The binder covers a patch of loops and short helical stretches on the arabitol-specific phosphotransferase system enzyme IIB component from Tetragenococcus. This surface mixes hydrophobic side chains with threonines, lysines and exposed backbone.

Target sequence: MKKTIVIACATGVATSTVIANRVEDLCKKNNIEYQLIQCKVPEVGSYEDRADLIITSGKSPRKFKAVTIKATSYITGINDEQTDKDIINALQDS

Starting design, a 93-residue minibinder: SLMEALSLIRQLLRVVERFFEEGLPYEEAIRELEEILERLRVAARGASRREKYILRKEMAKLLDRIDELMDEYGRDFSEGKELIQEFIIANLQ

Predicted structure:
């Protein structure tokens, strides 16, 4: 089943690109069909109802309707394997 | 050098703390971060893979601390966080 993944970042194009590349590789390795939507944090409301997972680069301004994972680890490379596990679990449980 | 770079990361933290705890104005805090990050770029030039890992660990602690302070004080410092994240992508990977 195709999963809708929303990547929400504040301002940085470099940040969202790093996260998106990692998420796409992760989905491909795990045979997860996906649609990826990249947007700014204020725009999340336009996609929230159809998102299976929201991934952010930082602190969220509010609680979103979909499962939300902060992916700062993909920028730092610190504890990023746990973030992989969290994302896979969220997508396979949805 | 690694020691110089680590000292500069501690200085980044002090700027953040002055913004939240001591009333350092937002625009001055951003300017001080930019100045320290430029010095950090120079100090980290030629860093080994192991040294970059050490620096990324310290920067991750800094990012976590900023999140804690934004939550505790209810003040926004997202621009400062983005500067730090962009620095990591450009210089420490």

The binder's third helix runs past target K59, K70, T76 and I78, while its fourth lies against target I75 and the region around target G12 and T15. All structures and binding effects here are computed, not measured. Each trial makes substitutions in the best design so far, the incumbent.

## Trial 1: I88R

Q: What happens to binding when the binder carries I88R?

A: It probably deteriorates sharply. I88, on helix 4, rests against target I75 and T76, and with arginine no reliable bound arrangement emerges. A long, charged side chain presumably suits this largely nonpolar spot poorly.

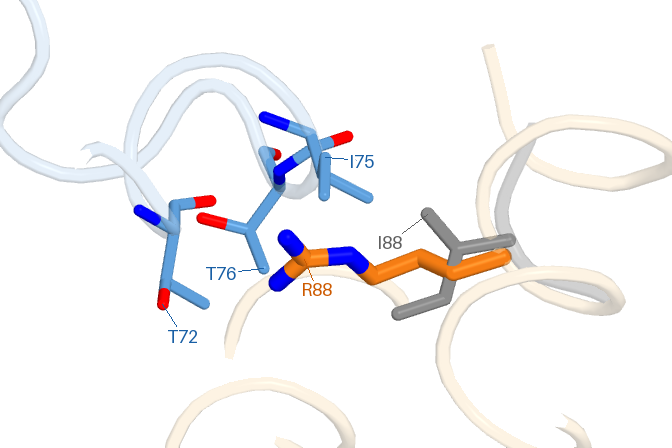
I88R laid onto the earlier design's pose, with the old side chain gray, the new one orange, and target T72, I75 and T76 blue. These views use one predicted model apiece and draw its polar contacts as dashes; a bond that most other predictions lack is treated as absent in the text.

## Trial 2: D71E

Q: Does D71E make the binder less sticky toward the target?

A: No, it is predicted to be about equally sticky. Either acid on helix 3 touches target K59 and forms a salt bridge with it, so the extra length seems immaterial. D71 stays.

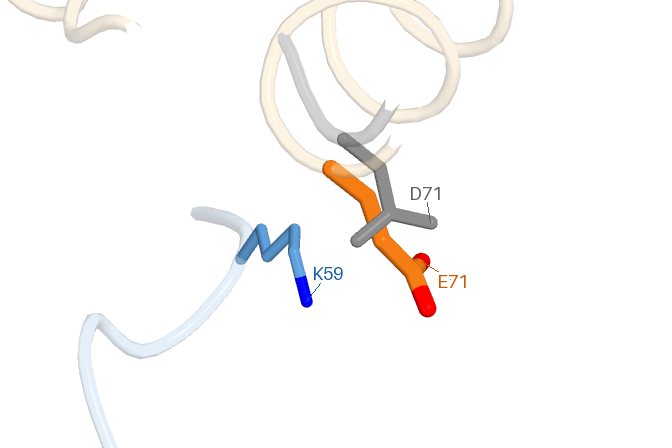
D71E beside target K59.

## Trial 3: Q85E

Q: How would Q85E fare against the incumbent?

A: Likely on par. On helix 4, glutamate keeps glutamine's contact with target I75 but loses its hydrogen bond to the target S57 backbone. Binder E82 gains hydrogen bonding to target T11, perhaps compensating. The substitution is not kept.

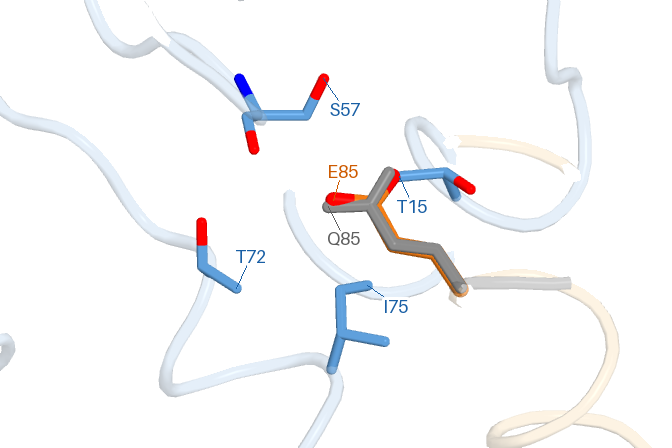
Q85E among target T15, S57, T72 and I75.

## Trial 4: A60L

Q: Is the A60L variant predicted to bind more strongly?

A: No, it appears to bind far more weakly. A60, on helix 3, sits against target T76, and leucine leaves the complex without a dependable pose. There may be too little room for it.

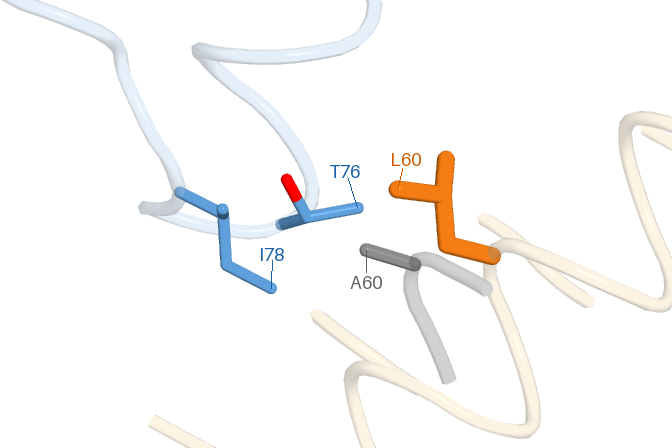
A60L near target T76 and I78.

## Trial 5: K57A

Q: Does K57A give a better, worse or equivalent binder?

A: Equivalent, by prediction. K57, on helix 3, leans on target I78, which alanine only grazes, suggesting that this contact contributes little. The incumbent keeps its lysine.

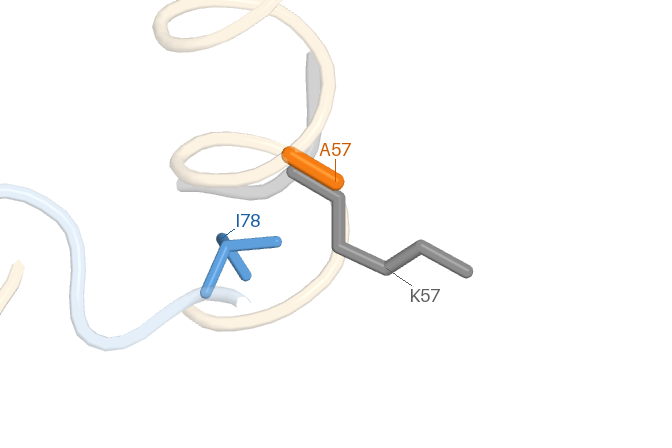
K57A beside target I78.

## Trial 6: I88Q

Q: What does I88Q do to binding?

A: Binding probably deteriorates badly. The isoleucine that met target I75 and T76 is gone, and the binder cannot be placed with confidence. Glutamine is neutral, so charge alone is unlikely to explain the arginine result.

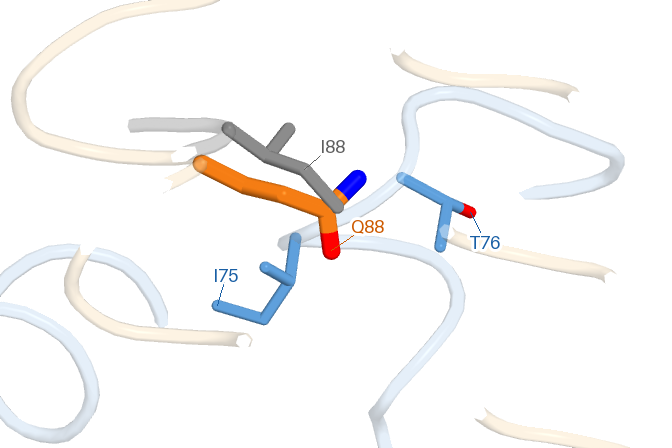
I88Q facing target I75 and T76.

## Trial 7: Q85V

Q: With Q85V, does the binder become less sticky?

A: Yes, it is predicted to be far less sticky. Glutamine reaches target S57 and I75, whereas valine yields no convincing complex. Its short side chain, branched close to the backbone, may fit poorly here.

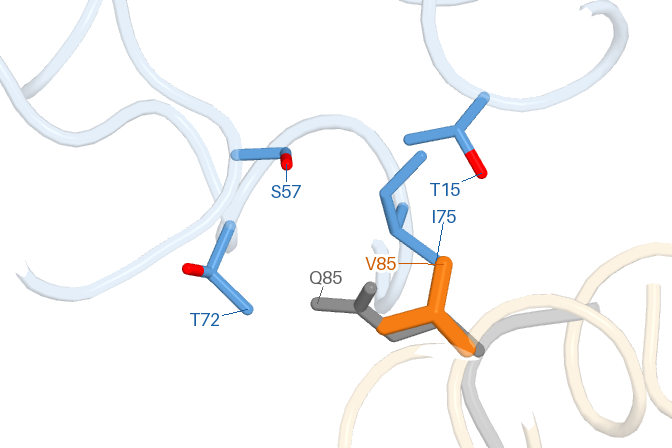
Q85V with target T15, S57, T72 and I75.

## Trial 8: D67Q

Q: Were the binder to carry D67Q, how would it compare with the incumbent?

A: Likely far worse. D67, on helix 3, forms a salt bridge with target K70. Neutral glutamine cannot supply that charge pairing, which may be why the binder's placement becomes uncertain.

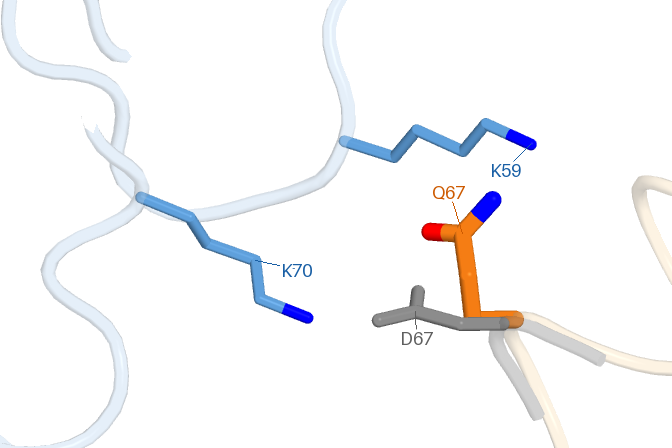
D67Q near target K59 and K70.

## Trial 9: E82Y

Q: Is E82Y expected to strengthen binding?

A: No, predicted binding weakens. E82, on helix 4, hydrogen bonds to the target G12 backbone, while tyrosine lies against target T11 instead. A new hydrogen bond from binder E86 to target T15 apparently cannot cover the loss.

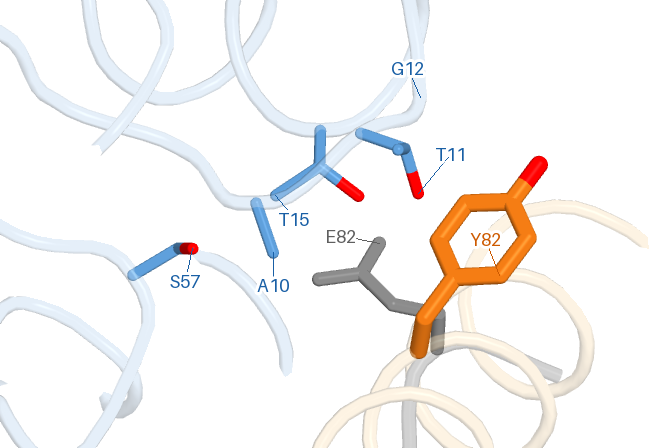
E82Y among target A10, T11, G12, T15 and S57.

## Trial 10: K57I+I88T

Q: Is K57I+I88T better, worse or equivalent?

A: A far worse binder is predicted. The original residues meet target I78, I75 and T76, but the variant has no trustworthy pose. Earlier results at position 88 cast suspicion on threonine, though neither substitution is tested alone.

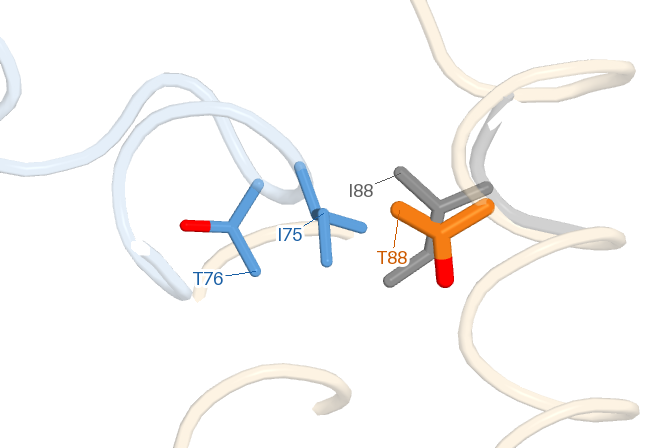
I88T beside target I75 and T76.

## Trial 11: E82R

Q: What happens to binding with E82R?

A: It probably deteriorates. Arginine touches target T11 and gives up the hydrogen bond to target G12. A carboxylate can accept hydrogen bonds from backbone amides, a role arginine's side chain cannot fill.

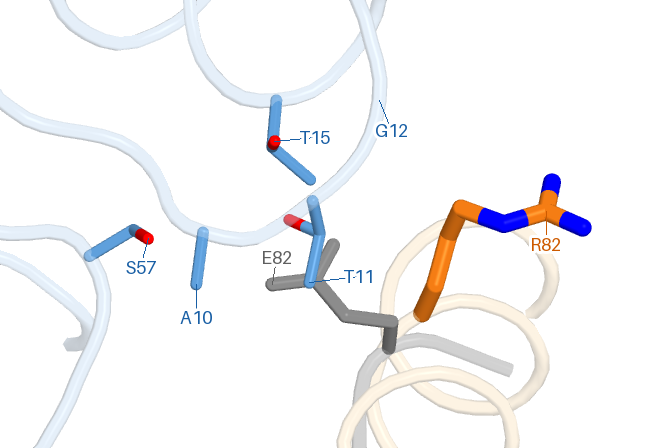
E82R with target A10, T11, G12, T15 and S57.

## Trial 12: E82I

Q: Does E82I leave the binder less sticky?

A: Yes, less sticky as modelled. Isoleucine contacts target A10 and T11, and binder E86 hydrogen bonds to target T15, but the bond to target G12 is again missing. Nonpolar contact seems a poor replacement. The starting design is still the incumbent.

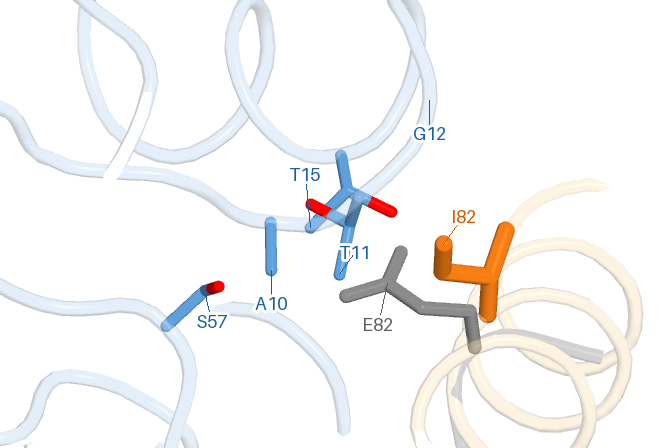
E82I near target A10, T11, G12, T15 and S57.

## Trial 13: Q85L

Q: How would Q85L fare relative to the incumbent?

A: Likely better, and it becomes the incumbent. Leucine drops the hydrogen bond to target S57, keeps contact with target I75 and adds target T72. Taken with glutamate and valine, this suggests that the position needs reach and, given that, rewards a hydrophobic tip.

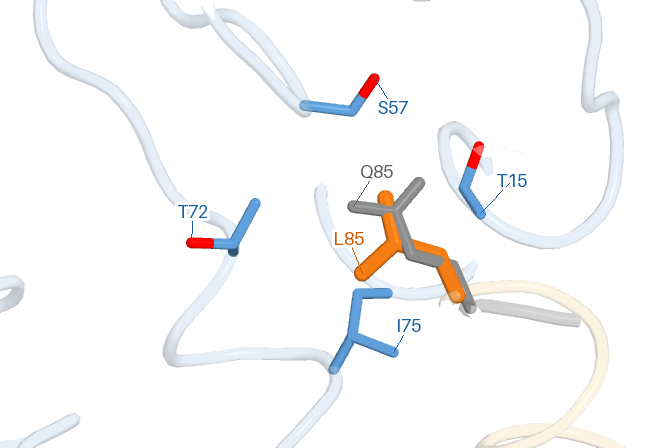
Q85L among target T15, S57, T72 and I75.

## Trial 14: K81Y

Q: Is the K81Y variant predicted to bind more strongly?

A: Yes, it appears to, and K81Y is carried forward. On helix 4, lysine only brushes target G58 and K59. Tyrosine settles against target G58 and T72 and hydrogen bonds to the latter, its rigid ring plausibly covering the surface better. Binder L85 trades contact with target T72 for target S57.

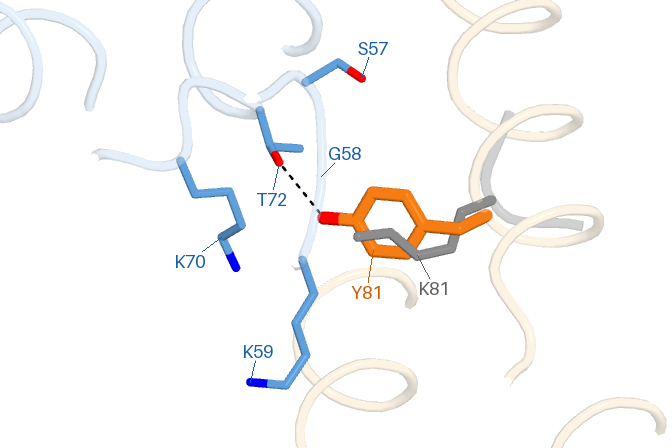
K81Y with target S57, G58, K59, K70 and T72.

## Trial 15: L8H

Q: Is L8H a better binder, a worse one, or equivalent?

A: It is computed to be equivalent. Neither residue at this helix 1 position makes lasting contact with the target, and L8 stays.

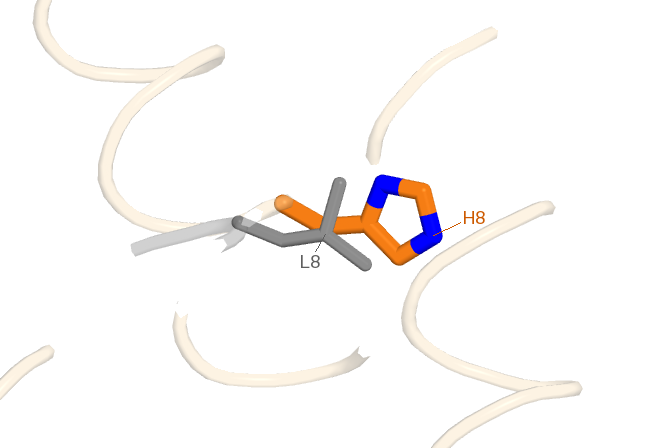
L8H, with no target residue close enough to be drawn.

## Trial 16: V42R+L63F

Q: What does V42R+L63F do to binding?

A: Binding probably improves, and both substitutions join the incumbent. On helix 3, L63 scarcely reaches target T72 and T76, while the larger phenylalanine presses against both. Position 42, on helix 2, has no persistent target contact either way. F63 is thus the likelier cause, though it is not isolated.

Neighbors adjust too: binder Y81 leaves target T72, hydrogen bond included, for target K59, and binder A60 loses touch with target T76.

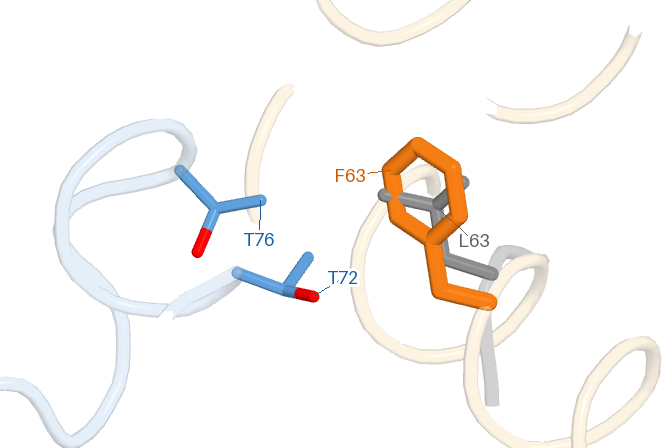
L63F facing target T72 and T76.

## Trial 17: A60W+D76F

Q: With A60W+D76F, does the binder become less sticky?

A: Yes, far less, by prediction. Position 60 still meets target I78 and binder loop position 76 still meets target P61, while binder Y81 loses target K59. These contacts do not explain so large a drop. Crowding at position 60 would echo A60L, but either substitution could be responsible.

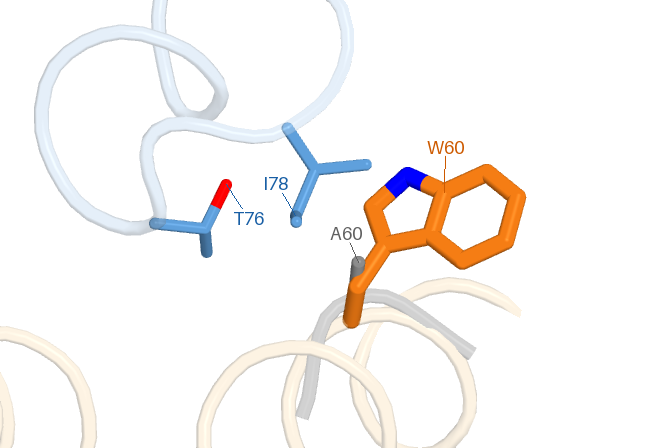
A60W near target T76 and I78.

## Trial 18: D67L

Q: How would a binder carrying D67L compare with the incumbent?

A: Likely worse. Leucine touches target K59 and K70 but cannot form aspartate's salt bridge with the latter. Binder Y81 moves from target K59 back to target T72, and binder E82 gains contact with target A10. As with D67Q, the missing charge is the probable cost.

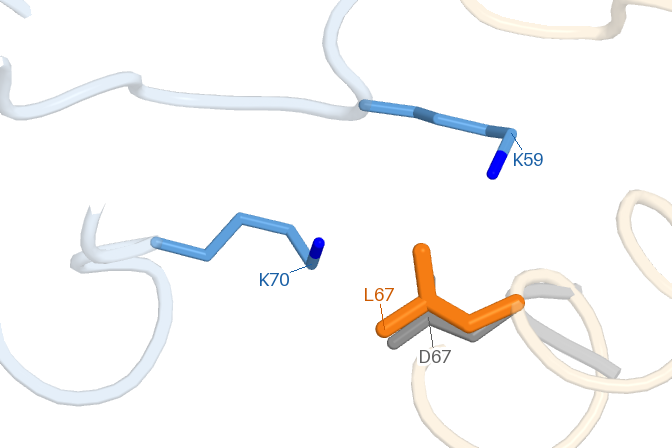
D67L beside target K59 and K70.

## Trial 19: Q93H

Q: Is Q93H predicted to strengthen binding?

A: No, it appears comparable. At the binder's C terminus, histidine preserves glutamine's hydrogen bond to the target I75 backbone, so either seems adequate. Q93 stays.

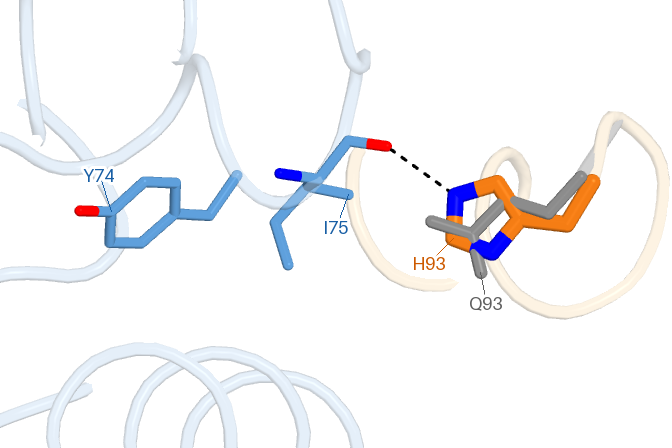
Q93H near target Y74 and I75.

## What this target wants

The best design carries V42R+L63F+K81Y+Q85L and is predicted to bind far better than the start.

Final sequence: SLMEALSLIRQLLRVVERFFEEGLPYEEAIRELEEILERLRRAARGASRREKYILRKEMAKLFDRIDELMDEYGRDFSEGYELILEFIIANLQ

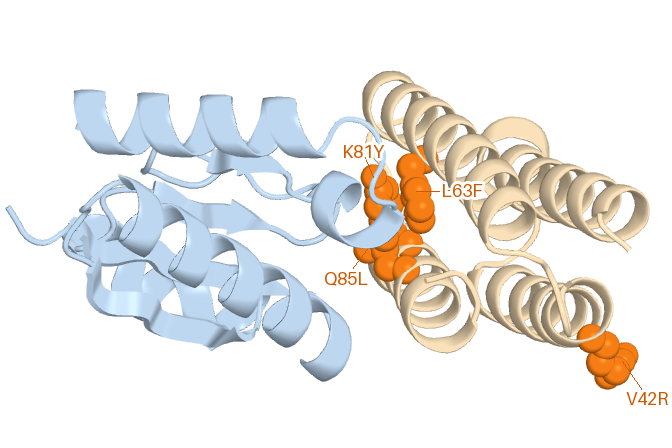
The final complex, with the target pale blue, the binder pale orange, and side chains that differ from the start as orange spheres.

The predictions favor a hydrophobic center around target T72, I75 and T76, built from binder I88, a leucine at 85 and probably a phenylalanine at 63. Beside it, they favor tyrosine at binder 81, over target G58 and K59. Binder Y53, R56 and I89 also line the interface, but are untested.

Around that center, the predictions favor acids: binder E82 for hydrogen bonds to target G12, T15 and S57, and binder D67 for its salt bridge with target K70. There is more freedom at binder 71, where either acid serves, at 57, where alanine is tolerated, and at 93, where histidine can stand in.

The binder substitutions to avoid, on these predictions, are polar or charged residues at 88, valine at 85, loss of the acid at 67 or 82, and added bulk at 60, where alanine fares best of the residues tried.